The target is the YlxP-like protein from Halanaerobium: MIIASCKLKLYLPGLSSLKDKRHIIKSLLQKSKNKFNVAAAELESQDYLQTAVIGVVTVGNDYRYLQSIMDKYLDFIDTFHEFSVDDYEVNISR

The starting antibody Fv, numbered sequentially along each chain, is: VH: EVTLKESGPALVKPTQTLTLTCTFSGFNEYNPGLVVGWIRQPPGKALEWLANIYVRNSKIYNPSLKNRLTISKDTSKNQVVLTMTNMDPVDTATYYCARSADDVFDVWGQGTMVTVSS VL: DIQMTQSPSSLSASVGDRVTITCLASEDINGFNAWYQQKPGKAPKLLIYAFSELESGVPSRFSGSGSGTDYTLTISSLQPEDFATYYCQQNYDETETFGGGTKVEIK

All structures and outcomes here come from computation, not from experiment.

Heavy-chain D102 forms a salt bridge with target K31 and a backbone hydrogen bond to T79, while light-chain Y92 rests against target K35. Should I worry that heavy-chain D102E + light-chain Y92F might wreck binding?

No, predicted binding improves greatly, and this variant becomes the template. E102 keeps both interactions, adds a backbone-to-backbone hydrogen bond with target T79 and touches F80, while F92 stays against K35. The longer acid may fit better despite nearing the like-charged target E82, but neither mutation can be credited alone.

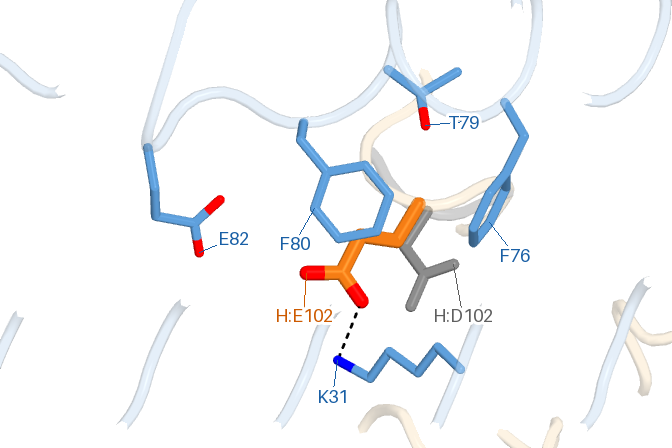
Heavy-chain D102E, with the old side chain gray, the new one orange, and target K31, F76, T79, F80 and E82 blue. Each close-up shows one of several predicted models, with close polar atoms joined by dashes; the description keeps to bonds found in a majority of the models.

Heavy-chain V35 touches target T79, and light-chain N30 lies against target N34, hydrogen-bonding to its backbone. With heavy-chain V35A + light-chain N30Y, would the antibody hold on more firmly?

No, far less firmly, by prediction. The complex cannot be modelled with confidence, so there are no contacts to explain the loss.

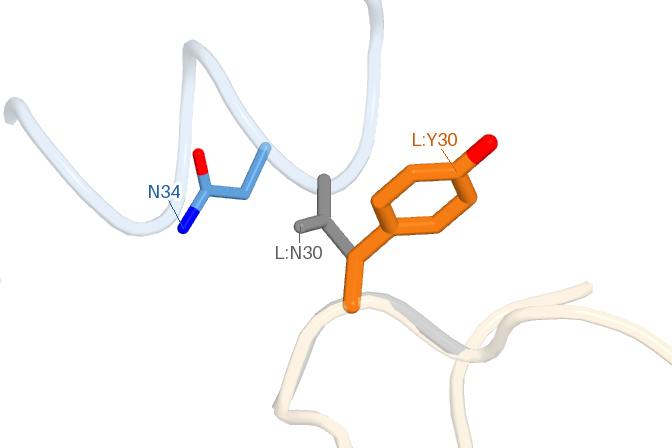
Light-chain N30Y, overlaid on the template's pose, beside target N34.

Heavy-chain Y54 covers target D75 and T79, and light-chain F32 sits against target K31, N34 and K35. Would heavy-chain Y54L + light-chain F32W bind better or worse than the template?

Far worse, in the model. L54 keeps target D75 but loses T79, while W32 touches target K31, K35 and F76 and hydrogen-bonds to N34. Uncovering T79 may be costly, or tryptophan may fit poorly despite its contacts.

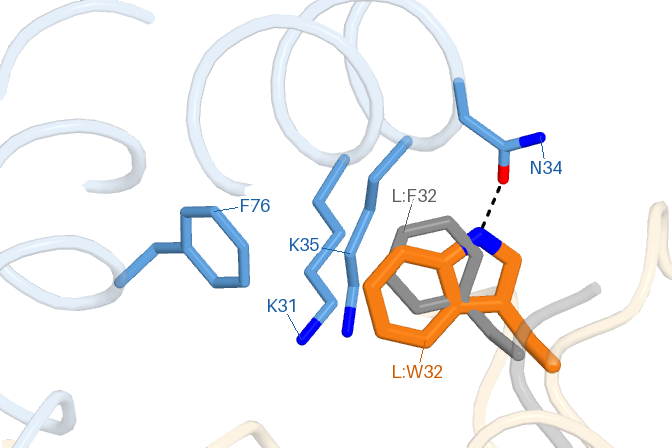
Light-chain F32W with target K31, N34, K35 and F76.

Heavy-chain R56 touches target L74 and pairs with D78, and heavy-chain S58 hydrogen-bonds to target D75. Is heavy-chain R56K + S58R deleterious to binding?

Yes, it is predicted to be severely so. K56 keeps the salt bridge and trades target L74 for Y88, while R58 pairs with target D75 and touches K72. The contacts offer no clear cause, though arginine beside the positive K72 may be unfavorable.

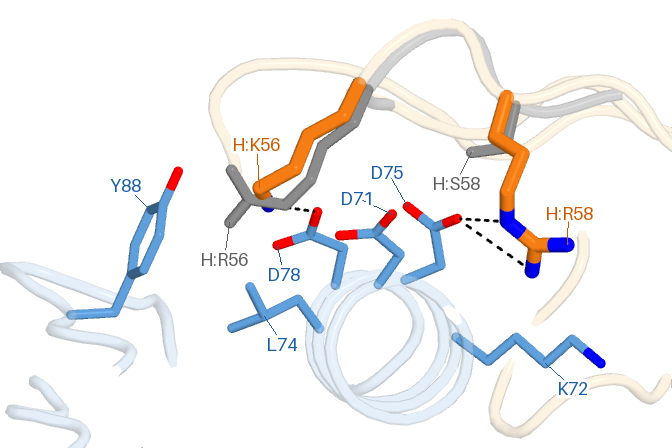
Heavy-chain R56K + S58R with target K72, L74, D75, D78 and Y88.

Heavy-chain I60 has no lasting contact with the target, and heavy-chain S100 only grazes target T79 and H81. Should I fear for binding with heavy-chain I60Y + S100V?

No, binding is predicted to improve, and both mutations join the template. Y60 lies against target K72 and hydrogen-bonds to D75, whereas V100 just brushes T79. Heavy-chain D103 also gains contact with target F76, and light-chain F92 a backbone hydrogen bond to target K35. Tyrosine's reach and hydroxyl plausibly suit this polar helix, though valine may help indirectly.

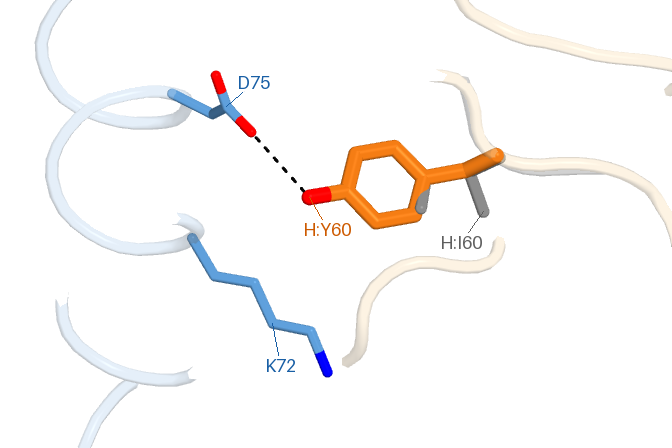
Heavy-chain I60Y with target K72 and D75.

Heavy-chain D106 skims target H81, and light-chain F92 meets target K35 through packing and a backbone hydrogen bond. Would heavy-chain D106T + light-chain F92E give a firmer hold?

No, the predicted hold is weaker. T106 has no stable contact, and E92 keeps only the hydrogen bond. Heavy-chain E102 loses its backbone-to-backbone bond with target T79, and heavy-chain D103 leaves target F76. A ring may suit the hydrocarbon stretch of K35 better than an acid does, but D106 could also support its own loop.

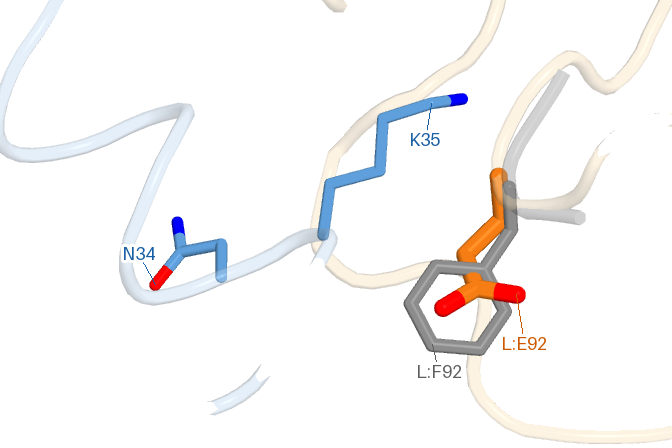
Light-chain F92E with target N34 and K35.

Heavy-chain E102 engages target K31, T79 and F80, while light-chain F92 lies along target K35. Would heavy-chain E102L + light-chain F92E bind better or worse than the template?

Much worse, by prediction. L102 touches target K31, F76 and F80 and keeps a backbone hydrogen bond to T79, but cannot form the salt bridge. E92 hardly reaches K35, and heavy-chain Y60 loses target K72 and D75. The missing charge pair probably contributes.

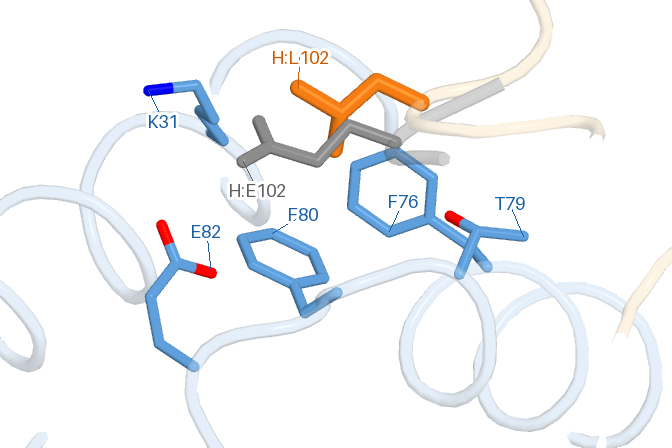
Heavy-chain E102L with target K31, F76, T79 and F80.

Heavy-chain Y30 rests on target Y11 and P13, and heavy-chain Y54 on target D75 and T79. Is heavy-chain Y30H + Y54R deleterious?

Yes, computed binding falls sharply. H30 makes no lasting contact, and R54 touches target D75 and hydrogen-bonds to its backbone but loses T79. As with leucine, this suggests that spanning both residues takes a ring, though either mutation could be responsible.

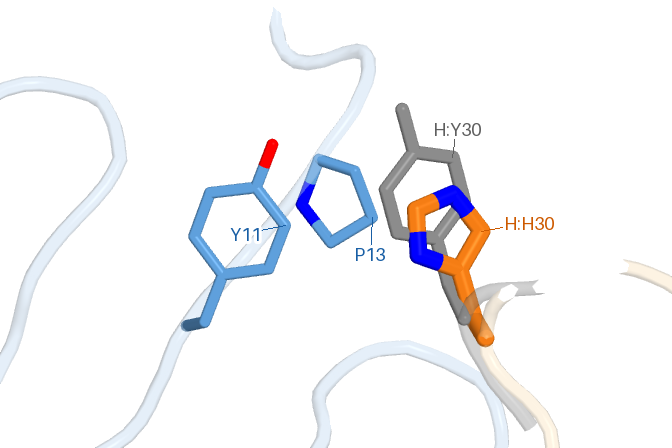
Heavy-chain Y30H with target Y11 and P13.

Heavy-chain V55 touches target D78, while light-chain E96 has no steady partner on the target. Should I worry about heavy-chain V55R + light-chain E96F?

No, predicted binding is about the same, and the template stays. R55 still touches D78, and F96 finds no partner either, which may explain the tolerance.

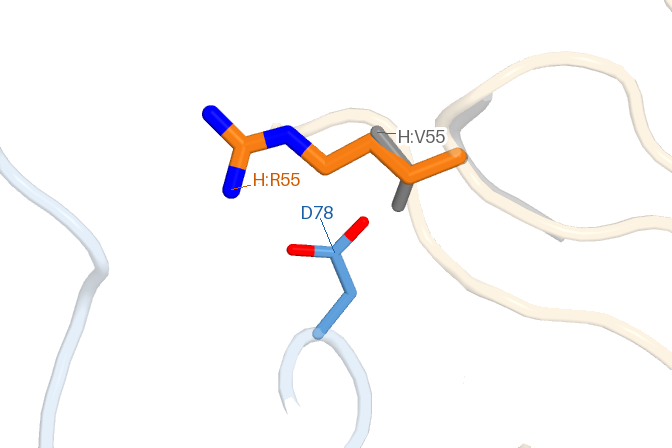
Heavy-chain V55R with target D78.

Heavy-chain A101 grazes target T79 and H81, and light-chain F92 lies against target K35. Would heavy-chain A101R + light-chain F92Y tighten the hold?

No, the modelled hold is about as firm as before. R101 settles against H81 and Y92 preserves the K35 contacts, although heavy-chain E102 loses its backbone-to-backbone bond with target T79. Either ring seems acceptable at light-chain 92, hinting that D102E drove the first gain.

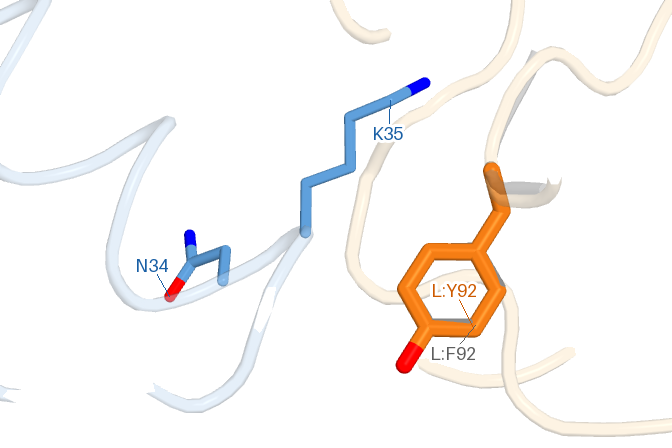
Light-chain F92Y with target N34 and K35.

Light-chain A50 just brushes target K31, while light-chain F92 leans on target K35 and bonds to it through the backbone. Would light-chain A50K + F92W bind better or worse than the template?

Far worse, the prediction says. K50 only skims target N34, and W92 touches K35 without the hydrogen bond. Heavy-chain Y60 and D103 and light-chain N30 also lose packing. Positive charge near the target's lysines, an oversized ring, or both may be responsible.

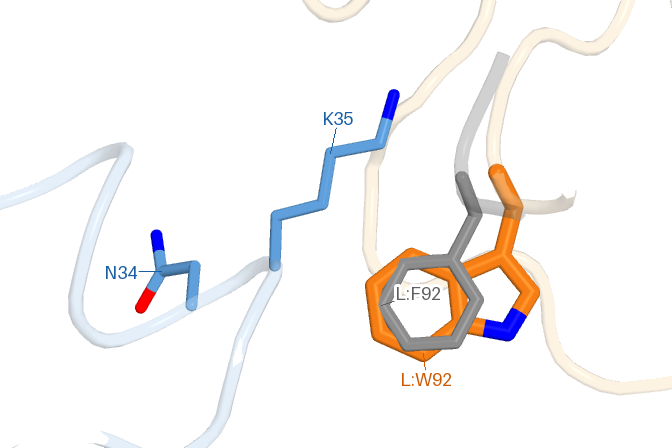
Light-chain F92W with target N34 and K35.

Heavy-chain Y30 contacts target Y11 and P13, and heavy-chain V55 contacts target D78. Is heavy-chain Y30D + V55R deleterious?

No, it is predicted to be neutral. D30 loses those contacts, while R55 adds a salt bridge with D78. Either Y30 is dispensable, which would implicate Y54R in the earlier loss, or the new bridge compensates.

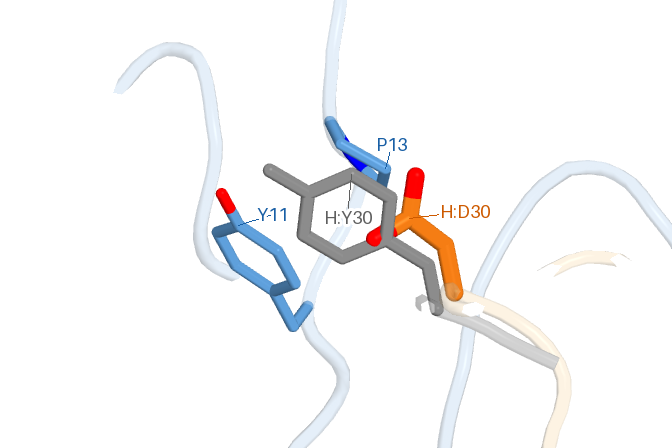
Heavy-chain Y30D with target Y11 and P13.

Heavy-chain N31 scarcely reaches target H81, and heavy-chain V35 sits against target T79. Should I worry that heavy-chain N31T + V35A might ruin binding?

No, it seems to leave predicted binding alone. T31 has no stable contact, and A35 only grazes T79. Since alanine is tolerated here, light-chain N30Y is the likelier cause of the earlier drop involving V35A.

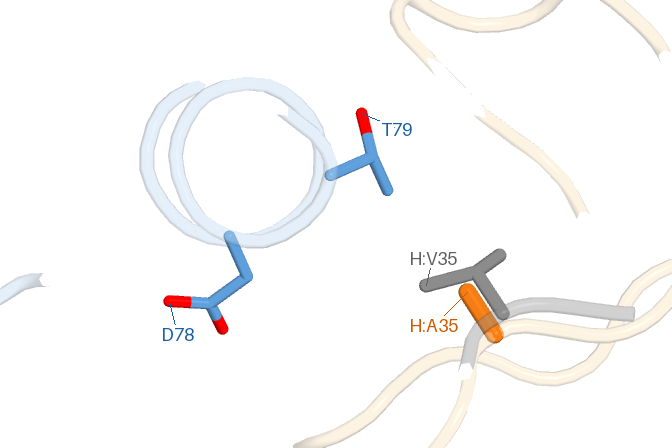
Heavy-chain V35A with target D78 and T79.

Heavy-chain A101 skims target T79 and H81, and light-chain N30 touches target N34 and bonds to its backbone. With heavy-chain A101L + light-chain N30K, would the antibody grip more firmly?

No, about as firmly, by prediction. L101 rests on H81, and K30 touches N34 without the hydrogen bond. That bond appears expendable, unless new packing offsets its loss.

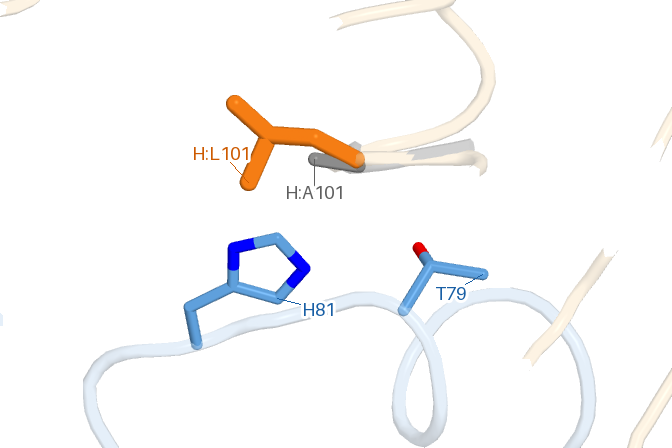
Heavy-chain A101L with target T79 and H81.

Heavy-chain Y54 spans target D75 and T79, and heavy-chain D106 brushes target H81. Would heavy-chain Y54F + D106G bind better or worse than the template?

Worse, in the model. F54 keeps both contacts and G106 makes no lasting one, so the contacts explain little. The tyrosine hydroxyl may matter, or D106 may shape its loop, since both variants replacing it lose ground.

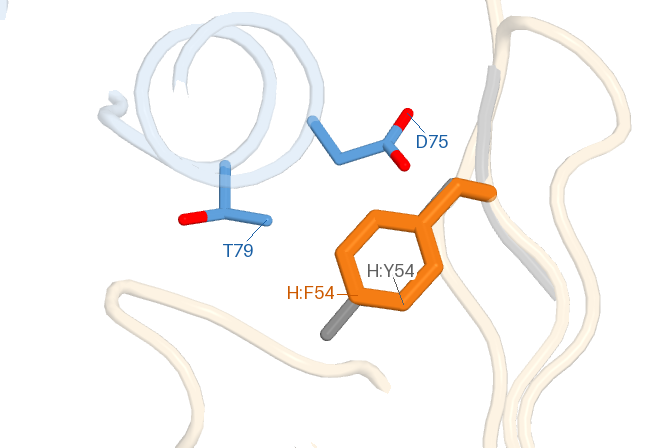
Heavy-chain Y54F with target D75 and T79.

Light-chain N30 bonds to target N34, and light-chain F32 nestles against target K31, N34 and K35. Is light-chain N30W + F32E deleterious?

Yes, the predicted loss is large. W30 has no steady contact, and E32 hardly meets K35. Opposite charge apparently cannot replace a ring against these lysines, and light-chain 30 may tolerate aromatics poorly.

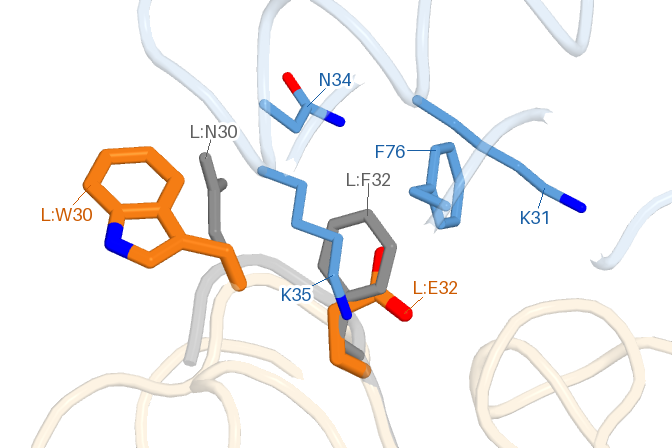
Light-chain N30W + F32E with target K31, N34, K35 and F76.

The best design carries heavy-chain I60Y + S100V + D102E and light-chain Y92F, has a confidently modelled interface, and is predicted to bind far better than the start: VH: EVTLKESGPALVKPTQTLTLTCTFSGFNEYNPGLVVGWIRQPPGKALEWLANIYVRNSKYYNPSLKNRLTISKDTSKNQVVLTMTNMDPVDTATYYCARVAEDVFDVWGQGTMVTVSS VL: DIQMTQSPSSLSASVGDRVTITCLASEDINGFNAWYQQKPGKAPKLLIYAFSELESGVPSRFSGSGSGTDYTLTISSLQPEDFATYYCQQNFDETETFGGGTKVEIK

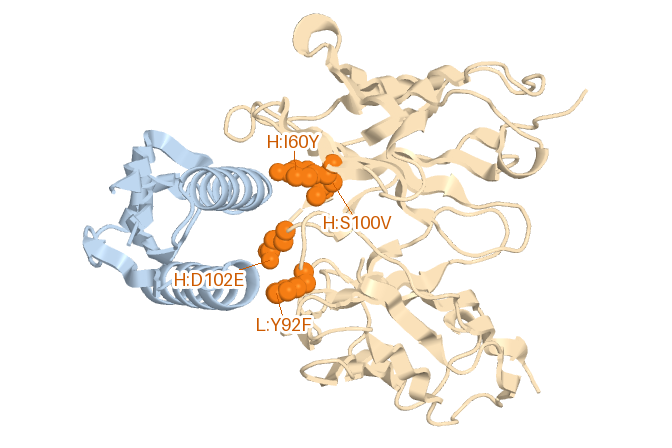
The final complex, with the target pale blue, the antibody pale orange and the side chains that differ from the start as orange spheres.

The predictions favor meeting the target's lysines with both acids and rings. Heavy-chain E102 and light-chain E53 pair with target K31, heavy-chain D103 with target K35, and light-chain E94 with target K72. Phenylalanine at light-chain 32 and phenylalanine or tyrosine at light-chain 92 supply the packing. Along the target helix from K72 to T79, they favor tyrosines at heavy-chain 54 and 60, arginine at 56 and a small polar serine at 58. Heavy-chain 30, 31, 35, 55 and 101 and light-chain 96 appear more permissive.

Because the mutations come in pairs, individual blame is tentative. Still, the predictions discourage acids or tryptophan at light-chain 32 and 92, aromatics at light-chain 30, lysine at light-chain 50, and giving up heavy-chain Y54 or the acids at heavy-chain 102 and 106.